The starting design is a helical minibinder of 66 residues, and the modelling finds no settled way for it to sit on its target, a barstar (barnase inhibitor) domain-containing protein from Holophagaceae.

Target sequence: MDWSRFATAGDPWIHLWRGTAAGLVDAVPAGKGPLLRWLRGSRMGTRAALMDEWAAAAQFPPHFGATWDGLRDCLADLPEGGIFLILDADQLLQDAPLEDGTTLWAVLADAAGDLAPRPFHLVLQVEASRHGEWVEALGALKVAFRQL

Starting design: MSVEEYIQLLPWVILYARRRGAEEIKEVIEEYKRIAEEYEGEEREELLARIEAAERFLEHYERRRR

In silico complex, binder last:
């Protein structure tokens, strides 16, 4: 897997991993720098938990307000953008109102646009039984994405 | 939210609603149809077309799972 192509902004910014979580972990080069940041979807079932996970992964400053506006602002200010590897992305906000899910993806889309030319890329890993559903939904509903 | 925002976010709402069950999916679809009635012309037609595409995806996916 050649991760160097994620060093610049580009479309699509959404990438869906074909393999398992273990396969994604194994694909990340040993000793590579902090350009790749891990998020654990299993730890992001609620809005509050999601804010904590993003703040840790992206190393937001201590004054980060754990709100959607705070997340949007901190993402837009990432000095080098970011590449985020989200394990168990199918578990995101599963214990939260649906509105949190729509707000999250609006915030992430804003970040992808606001950071250019700095990179913003997501690599999503989902449970194997959900992978086909995600591929078909993103395609049928015209979301730009790449499979990895 | 604008029509474009509803269209952009619909895939994510569908993906997350499916984890909660068929009734929640139905509620999301019906809510989007009600929202579409608040628009006219091309905006209304575009949103309805995307809702219809989502319905076709859900019907197709359910058949494959059986």
């Amino acid at each position: 897997m050649d991760w160097s192509r994620f060093a610049t902004a580009g479309d699509p910014w959404i990438h869906l991993w074909r393999g398992t979580a273990a396969g994604l972990v194994d694909a990340v080069p040993a000793g590579k720098g902090p350009l790749l940041r891990w998020l654990r979807g299993s730890r992001m079932g609620t809005r509050a938990a999601l804010m904590d996970e993003w703040a840790a992964a992206a190393q937001f400053p201590p004054h980060f307000g754990a709100t959607w506006d705070g997340l949007r602002d901190c993402l837009a200010d990432l000095p080098e953008g970011g590449i985020f590897l989200i394990l168990d992305a199918d578990q995101l906000l599963q214990d939260a109102p649906l509105e949190d899910g729509t707000t999250l993806w609006a915030v992430l889309a804003d970040a992808a646009g606001d950071l250019a030319p700095r990179p913003f890329h997501l690599v999503l890993q989902v449970e194997a039984s959900r992978h086909g559903e995600w591929v078909e939904a993103l395609g049928a509903l015209k979301v730009a994405f790449r499979q990895l | 939210m604008s029509v474009e925002e509803y269209i952009q976010l619909l895939p994510w709402v569908i993906l997350y609603a499916r984890r909660r069950g068929a009734e929640e999916i139905k509620e999301v679809i019906e809510e989007y149809k009600r929202i579409a009635e608040e628009y006219e012309g091309e905006e209304r037609e575009e949103l309805l077309a995307r809702i219809e595409a989502a319905e076709r995806f859900l019907e197709h996916y359910e058949r494959r799972r059986r």

All structures and effects on binding described here come from computation, and none has been measured. Each step mutates the working design, meaning the best binder so far, and is judged against it.

The first step combines F57Y and R64N in helix 3, and computed binding goes up sharply. The binder now takes a defined position, with Y57 against target A137, A140 and L141, while its N64 only grazes target E136. The contacts point toward the tyrosine, but this step cannot divide the credit. Both mutations enter the working design.

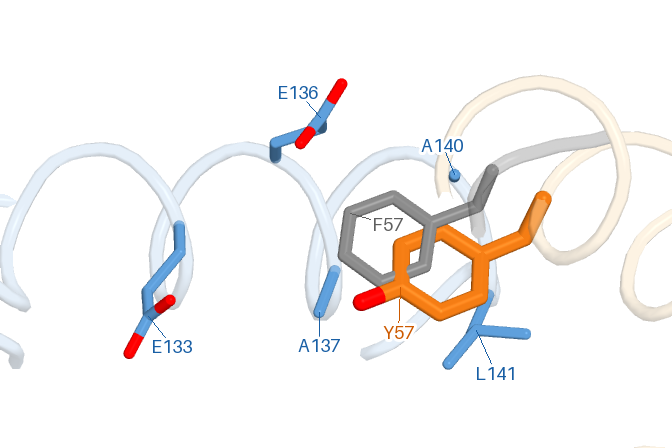
F57Y near target E133, E136, A137, A140 and L141, with the old side chain gray, the new one orange and target residues blue. Throughout, dashed lines are the polar contacts of just the one model drawn; the description keeps to bonds found in a majority of the models.

With A17L, in helix 1, the design is predicted to bind far more weakly. The alanine rests against target L98, whereas the leucine variant cannot be placed reliably. The space probably fits a methyl group and little more, so A17 stays.

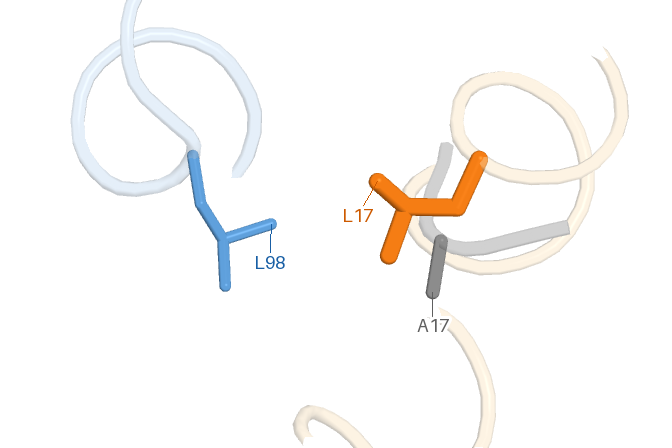
A17L beside target L98.

Q8M, also in helix 1, is predicted to be helpful. Both side chains lie against target A109, so the partner is unchanged. Methionine may suit that nonpolar spot better because it covers it without taking a polar amide away from water. M8 is carried forward.

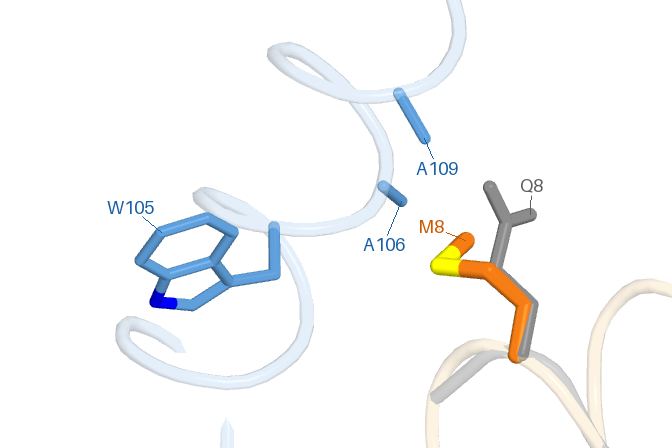
Q8M with target W105, A106 and A109.

Next, Y57F restores the original residue in helix 3, and the modelled interaction gets much weaker. The tyrosine lies across target A137, A140 and L141, and without its hydroxyl the binder has no dependable placement. Because binder N64 is still present, this isolates the value of Y57, which is kept. No hydrogen bond to the target is seen that would explain the preference.

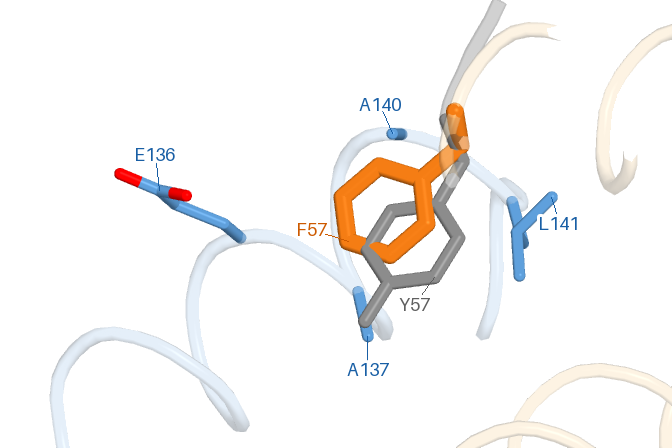
Y57F with target E136, A137, A140 and L141.

The variant carrying L9I and R19M, both in helix 1, is expected to be a much weaker binder. Isoleucine keeps the leucine's contacts with target T102, W105 and A106. Arginine hydrogen-bonds to the backbone of target D90 and L92 and leans on Q94, while methionine, which has no side-chain donor, merely touches D90. Elsewhere, binder W12 and L15 gain contacts and binder Y16 and R50 lose some. The missing hydrogen bonds are a plausible cause, though the pairing leaves this open, and neither mutation is adopted here.

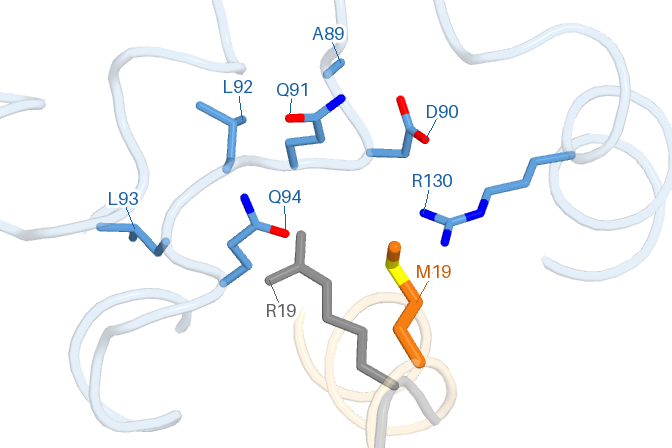
R19M among target D90, L92, Q94 and neighboring residues.

E24A, in helix 2, is predicted to be harmful. Glutamate brushes target L98, and alanine makes no lasting contact with the target. The longer side chain may help cover the leucine, but so light a contact is a thin explanation. E24 remains.

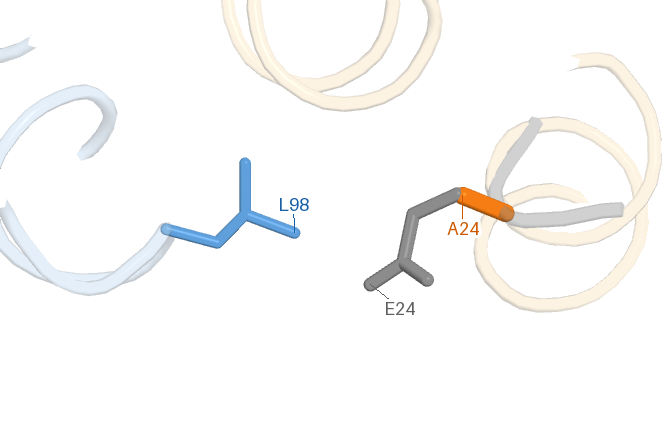
E24A near target L98.

When Y57W is introduced in helix 3, computed binding goes down steeply. Tyrosine fits against target A137, A140 and L141, but the tryptophan variant finds no clear seat on the target. With phenylalanine also disfavored, an aromatic ring alone appears insufficient, and the indole may be too broad. The working design keeps Y57.

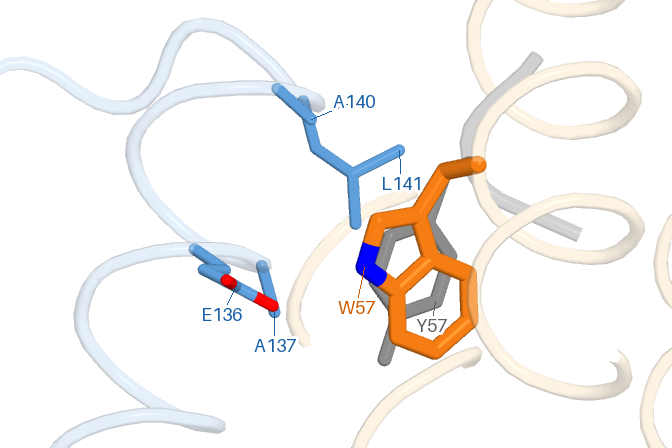
Y57W with target E136, A137, A140 and L141.

R18K, in helix 1, makes the modelled interaction much weaker. Lysine, like arginine, lies against target E133 and forms a salt bridge with it, and the only contact lost is between binder A17 and target L98. These contacts do not account for so large an effect. R18 is retained.

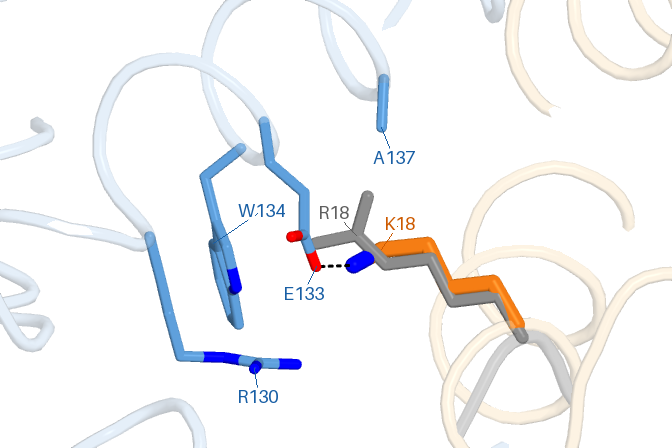
R18K with target R130, E133, W134 and A137.

Together, R18A in helix 1 and H60K in helix 3 are predicted to be harmless, with no clear gain. Alanine gives up the salt bridge to target E133, and lysine just reaches target E136, where histidine has no stable contact. Binder L9 and A17 also lose touch with target W105 and L98, respectively. Either the bridge is dispensable or the lysine compensates for it. The working design is unchanged.

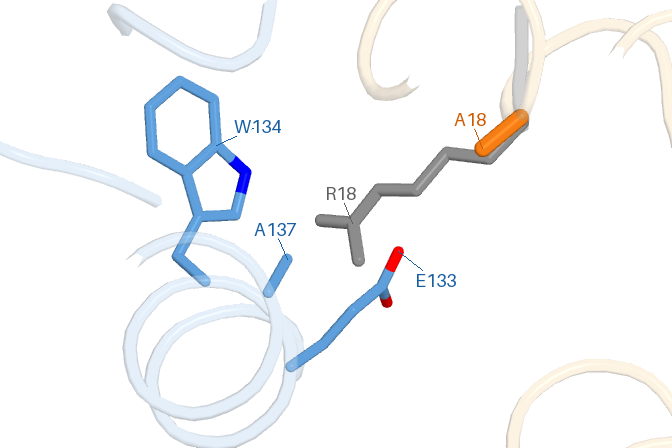
R18A with target E133, W134 and A137.

H60R alone leaves computed binding about the same. Arginine forms a salt bridge from helix 3 to target E136 that histidine lacks. An exposed ion pair often repays little more than the cost of displacing water, which may be the case here. The mutation is not carried forward.

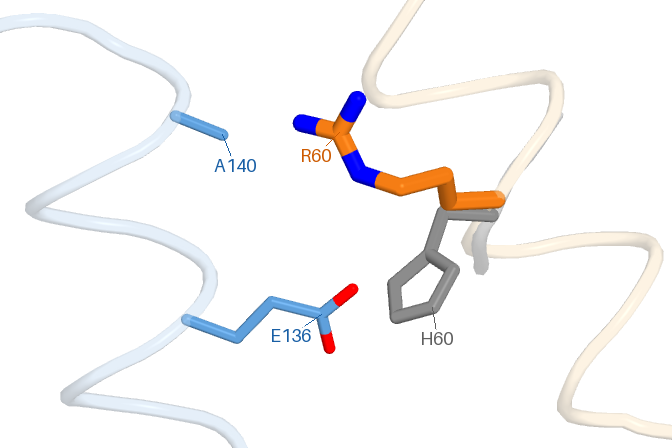
H60R near target E136 and A140.

Combining R20G in helix 1 with V28L in helix 2 gives a design predicted to bind far more weakly. The arginine lightly touches target A96, P97 and L98, and the valine skims that same L98; after the change, the binder's position is uncertain. Glycine could loosen the helix, or leucine could crowd its surroundings, and the two effects cannot be separated. Both are set aside.

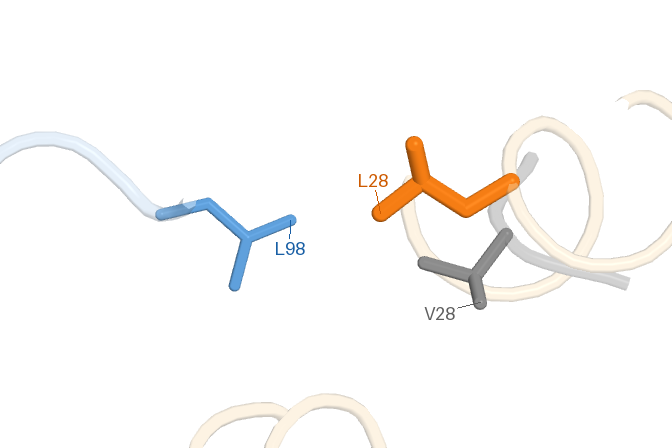
V28L near target L98, with the variant laid onto the earlier design's pose.

R18D in helix 1, paired with H60R in helix 3, is predicted to be very harmful. Position 18 trades its salt bridge with target E133 for one with target R130, and binder R60 again pairs with target E136. Since H60R alone is neutral, the aspartate is the likelier cause, perhaps because it puts negative charge near target E133. Neither mutation is kept.

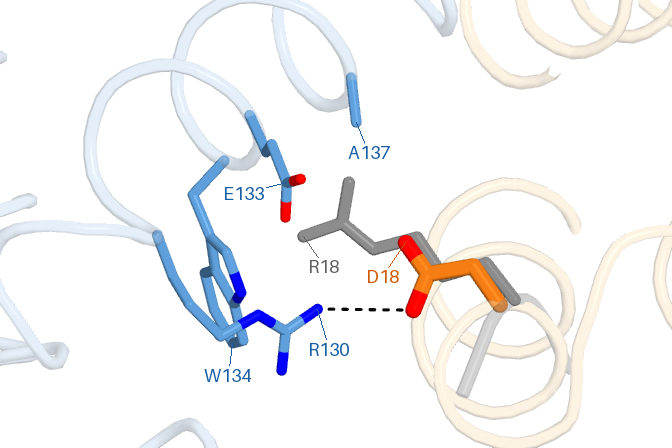
R18D with target R130, E133, W134 and A137.

With R19W, in helix 1, computed binding falls a long way. Arginine donates hydrogen bonds to the backbone of target D90 and L92, whereas the tryptophan variant has no well-defined binding position. Like methionine, a rigid indole probably cannot replace a flexible side chain that reaches several carbonyls at once. R19 stays.

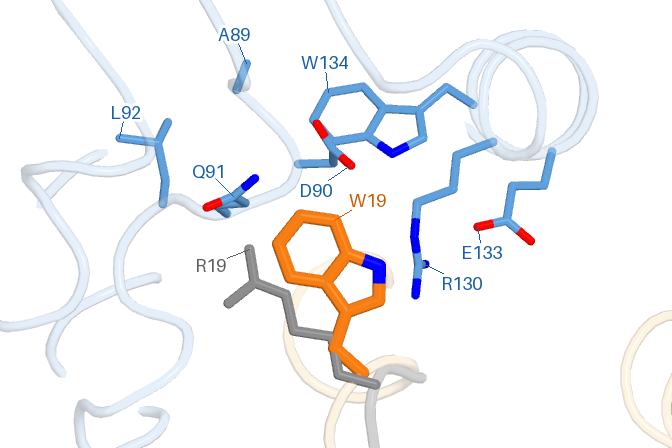
R19W among target D90, L92, W134 and nearby residues.

L9I, now made on its own in helix 1, is predicted to bind more tightly. Isoleucine keeps target T102 and A106 but leaves W105. New contacts appear elsewhere: binder W12 meets target L124, binder L15 meets target L138, and binder A53 meets target K142. The altered branching may let the binder settle more closely. I9 joins the working design, and the result implicates R19M in the earlier paired loss.

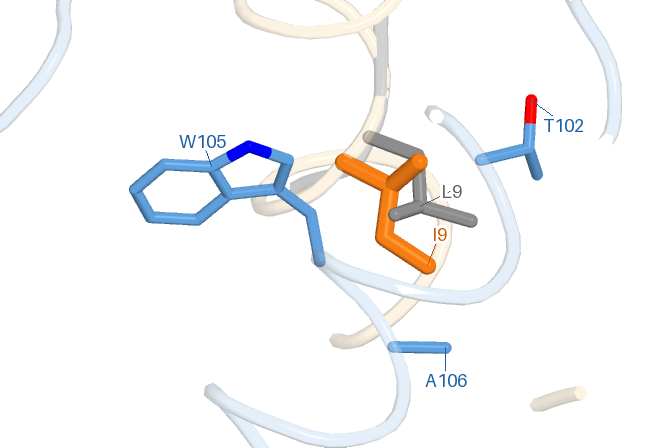
L9I with target T102, W105 and A106.

Reverting two helix 3 positions with Y57F and N64R makes the modelled interaction much weaker. Phenylalanine holds on to target A137 and L141 but loses A140. Arginine adds a salt bridge to target E136, where asparagine has no persistent contact. This agrees with the result for Y57F alone and suggests that the bridge cannot make up for the tyrosine. Y57 and N64 remain.

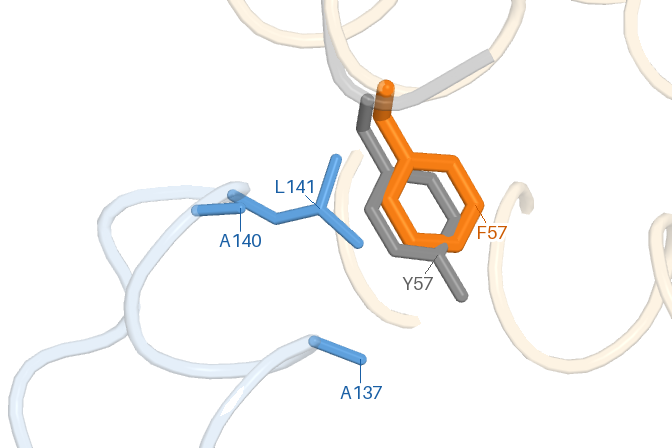
Y57F with target A137, A140 and L141.

A variant with L15R in helix 1 and Y57F in helix 3 is expected to be a far weaker binder. It sits differently on the target: position 15 leaves target L138 to lie against A106 and pair with D110, and position 57 no longer holds any contact. A charge may be unwelcome at the leucine's nonpolar site, but Y57F is costly by itself, so the share due to L15R is unknown. Both are dropped.

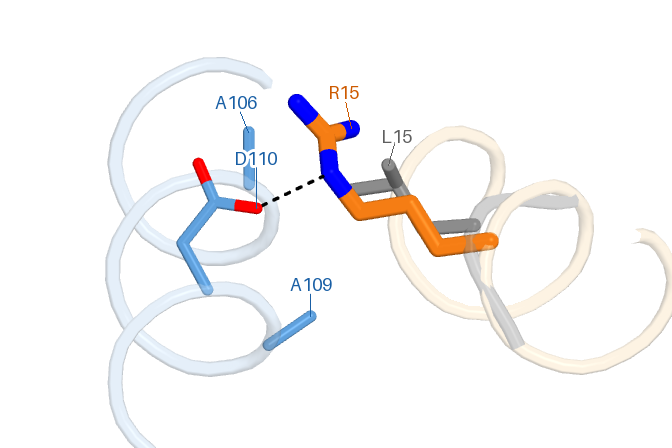
L15R with target A106, A109 and D110, with the old binder laid onto the new pose.

P11V, in helix 1, sends computed binding sharply down. Valine keeps the proline's contacts with target L141 and V143 and adds L138, but the binder shifts. Its M8 reaches target I14, while its W12 leaves target I14, L124 and L138 for L92 and G101. Moving the tryptophan out of that hydrophobic pocket probably outweighs the local gain, and P11 is kept.

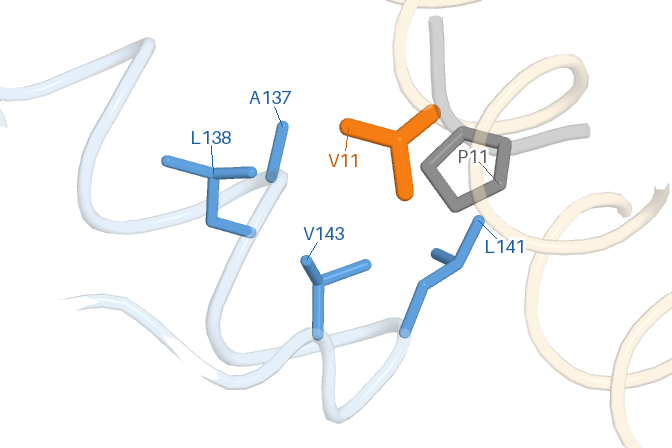
P11V with target A137, L138, L141 and V143.

Y16V, in helix 1, is predicted to be strongly harmful. Tyrosine lies against target G101 and W105 and hydrogen-bonds to the latter, while the valine variant cannot be positioned with confidence. Valine has neither the reach nor the hydroxyl, and either could matter. Y16 stays.

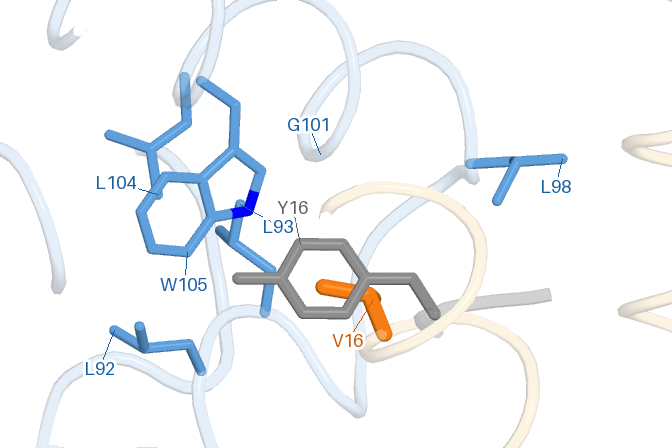
Y16V among target L98, G101, W105 and surrounding residues.

The best design of the series carries Q8M, L9I, F57Y and R64N. It has a confidently modelled interface and is predicted to bind far more tightly than the start.

Final design: MSVEEYIMILPWVILYARRRGAEEIKEVIEEYKRIAEEYEGEEREELLARIEAAERYLEHYERNRR

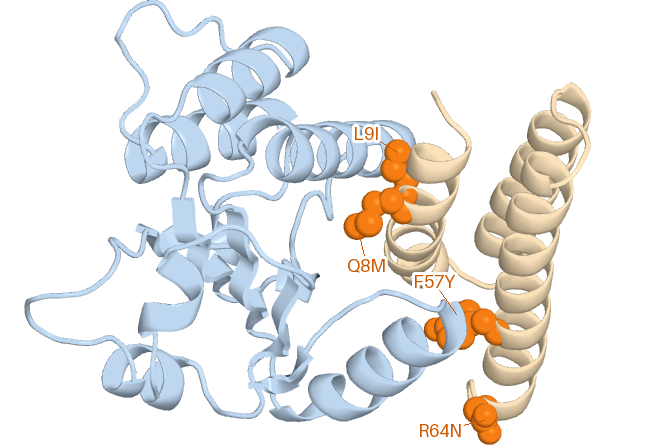
The whole final complex, with the target pale blue, the binder pale orange and side chains that differ from the start as orange spheres.

The predictions favor a binder that lays a largely nonpolar face of helix 1 against the target helices bearing W105 and L138. At its center, binder W12 contacts target I14, W105, L124, W134, L138 and V143, although its importance is inferred without a direct mutation. Around it, the preferred binder residues are methionine at 8, isoleucine at 9, proline at 11 and a small alanine at 17. Binder Y16 and R19 supply hydrogen bonds, the first to target W105 and the second to the backbone of target D90, L92 and L93. Helix 2 does better with glutamate than alanine at 24, and helix 3 needs tyrosine at 57, over target A137, A140 and L141.

The predictions argue against extra bulk at binder position 17, valine at 11 or 16, nonpolar replacements at 19, and phenylalanine or tryptophan at 57. At 18, arginine is preferred to lysine and probably to aspartate, though alanine is tolerated alongside H60K. Added salt bridges to target E136 bring no evident benefit, so the modelled interface appears to reward close nonpolar fit and well-placed hydrogen bonds more than additional charge pairs.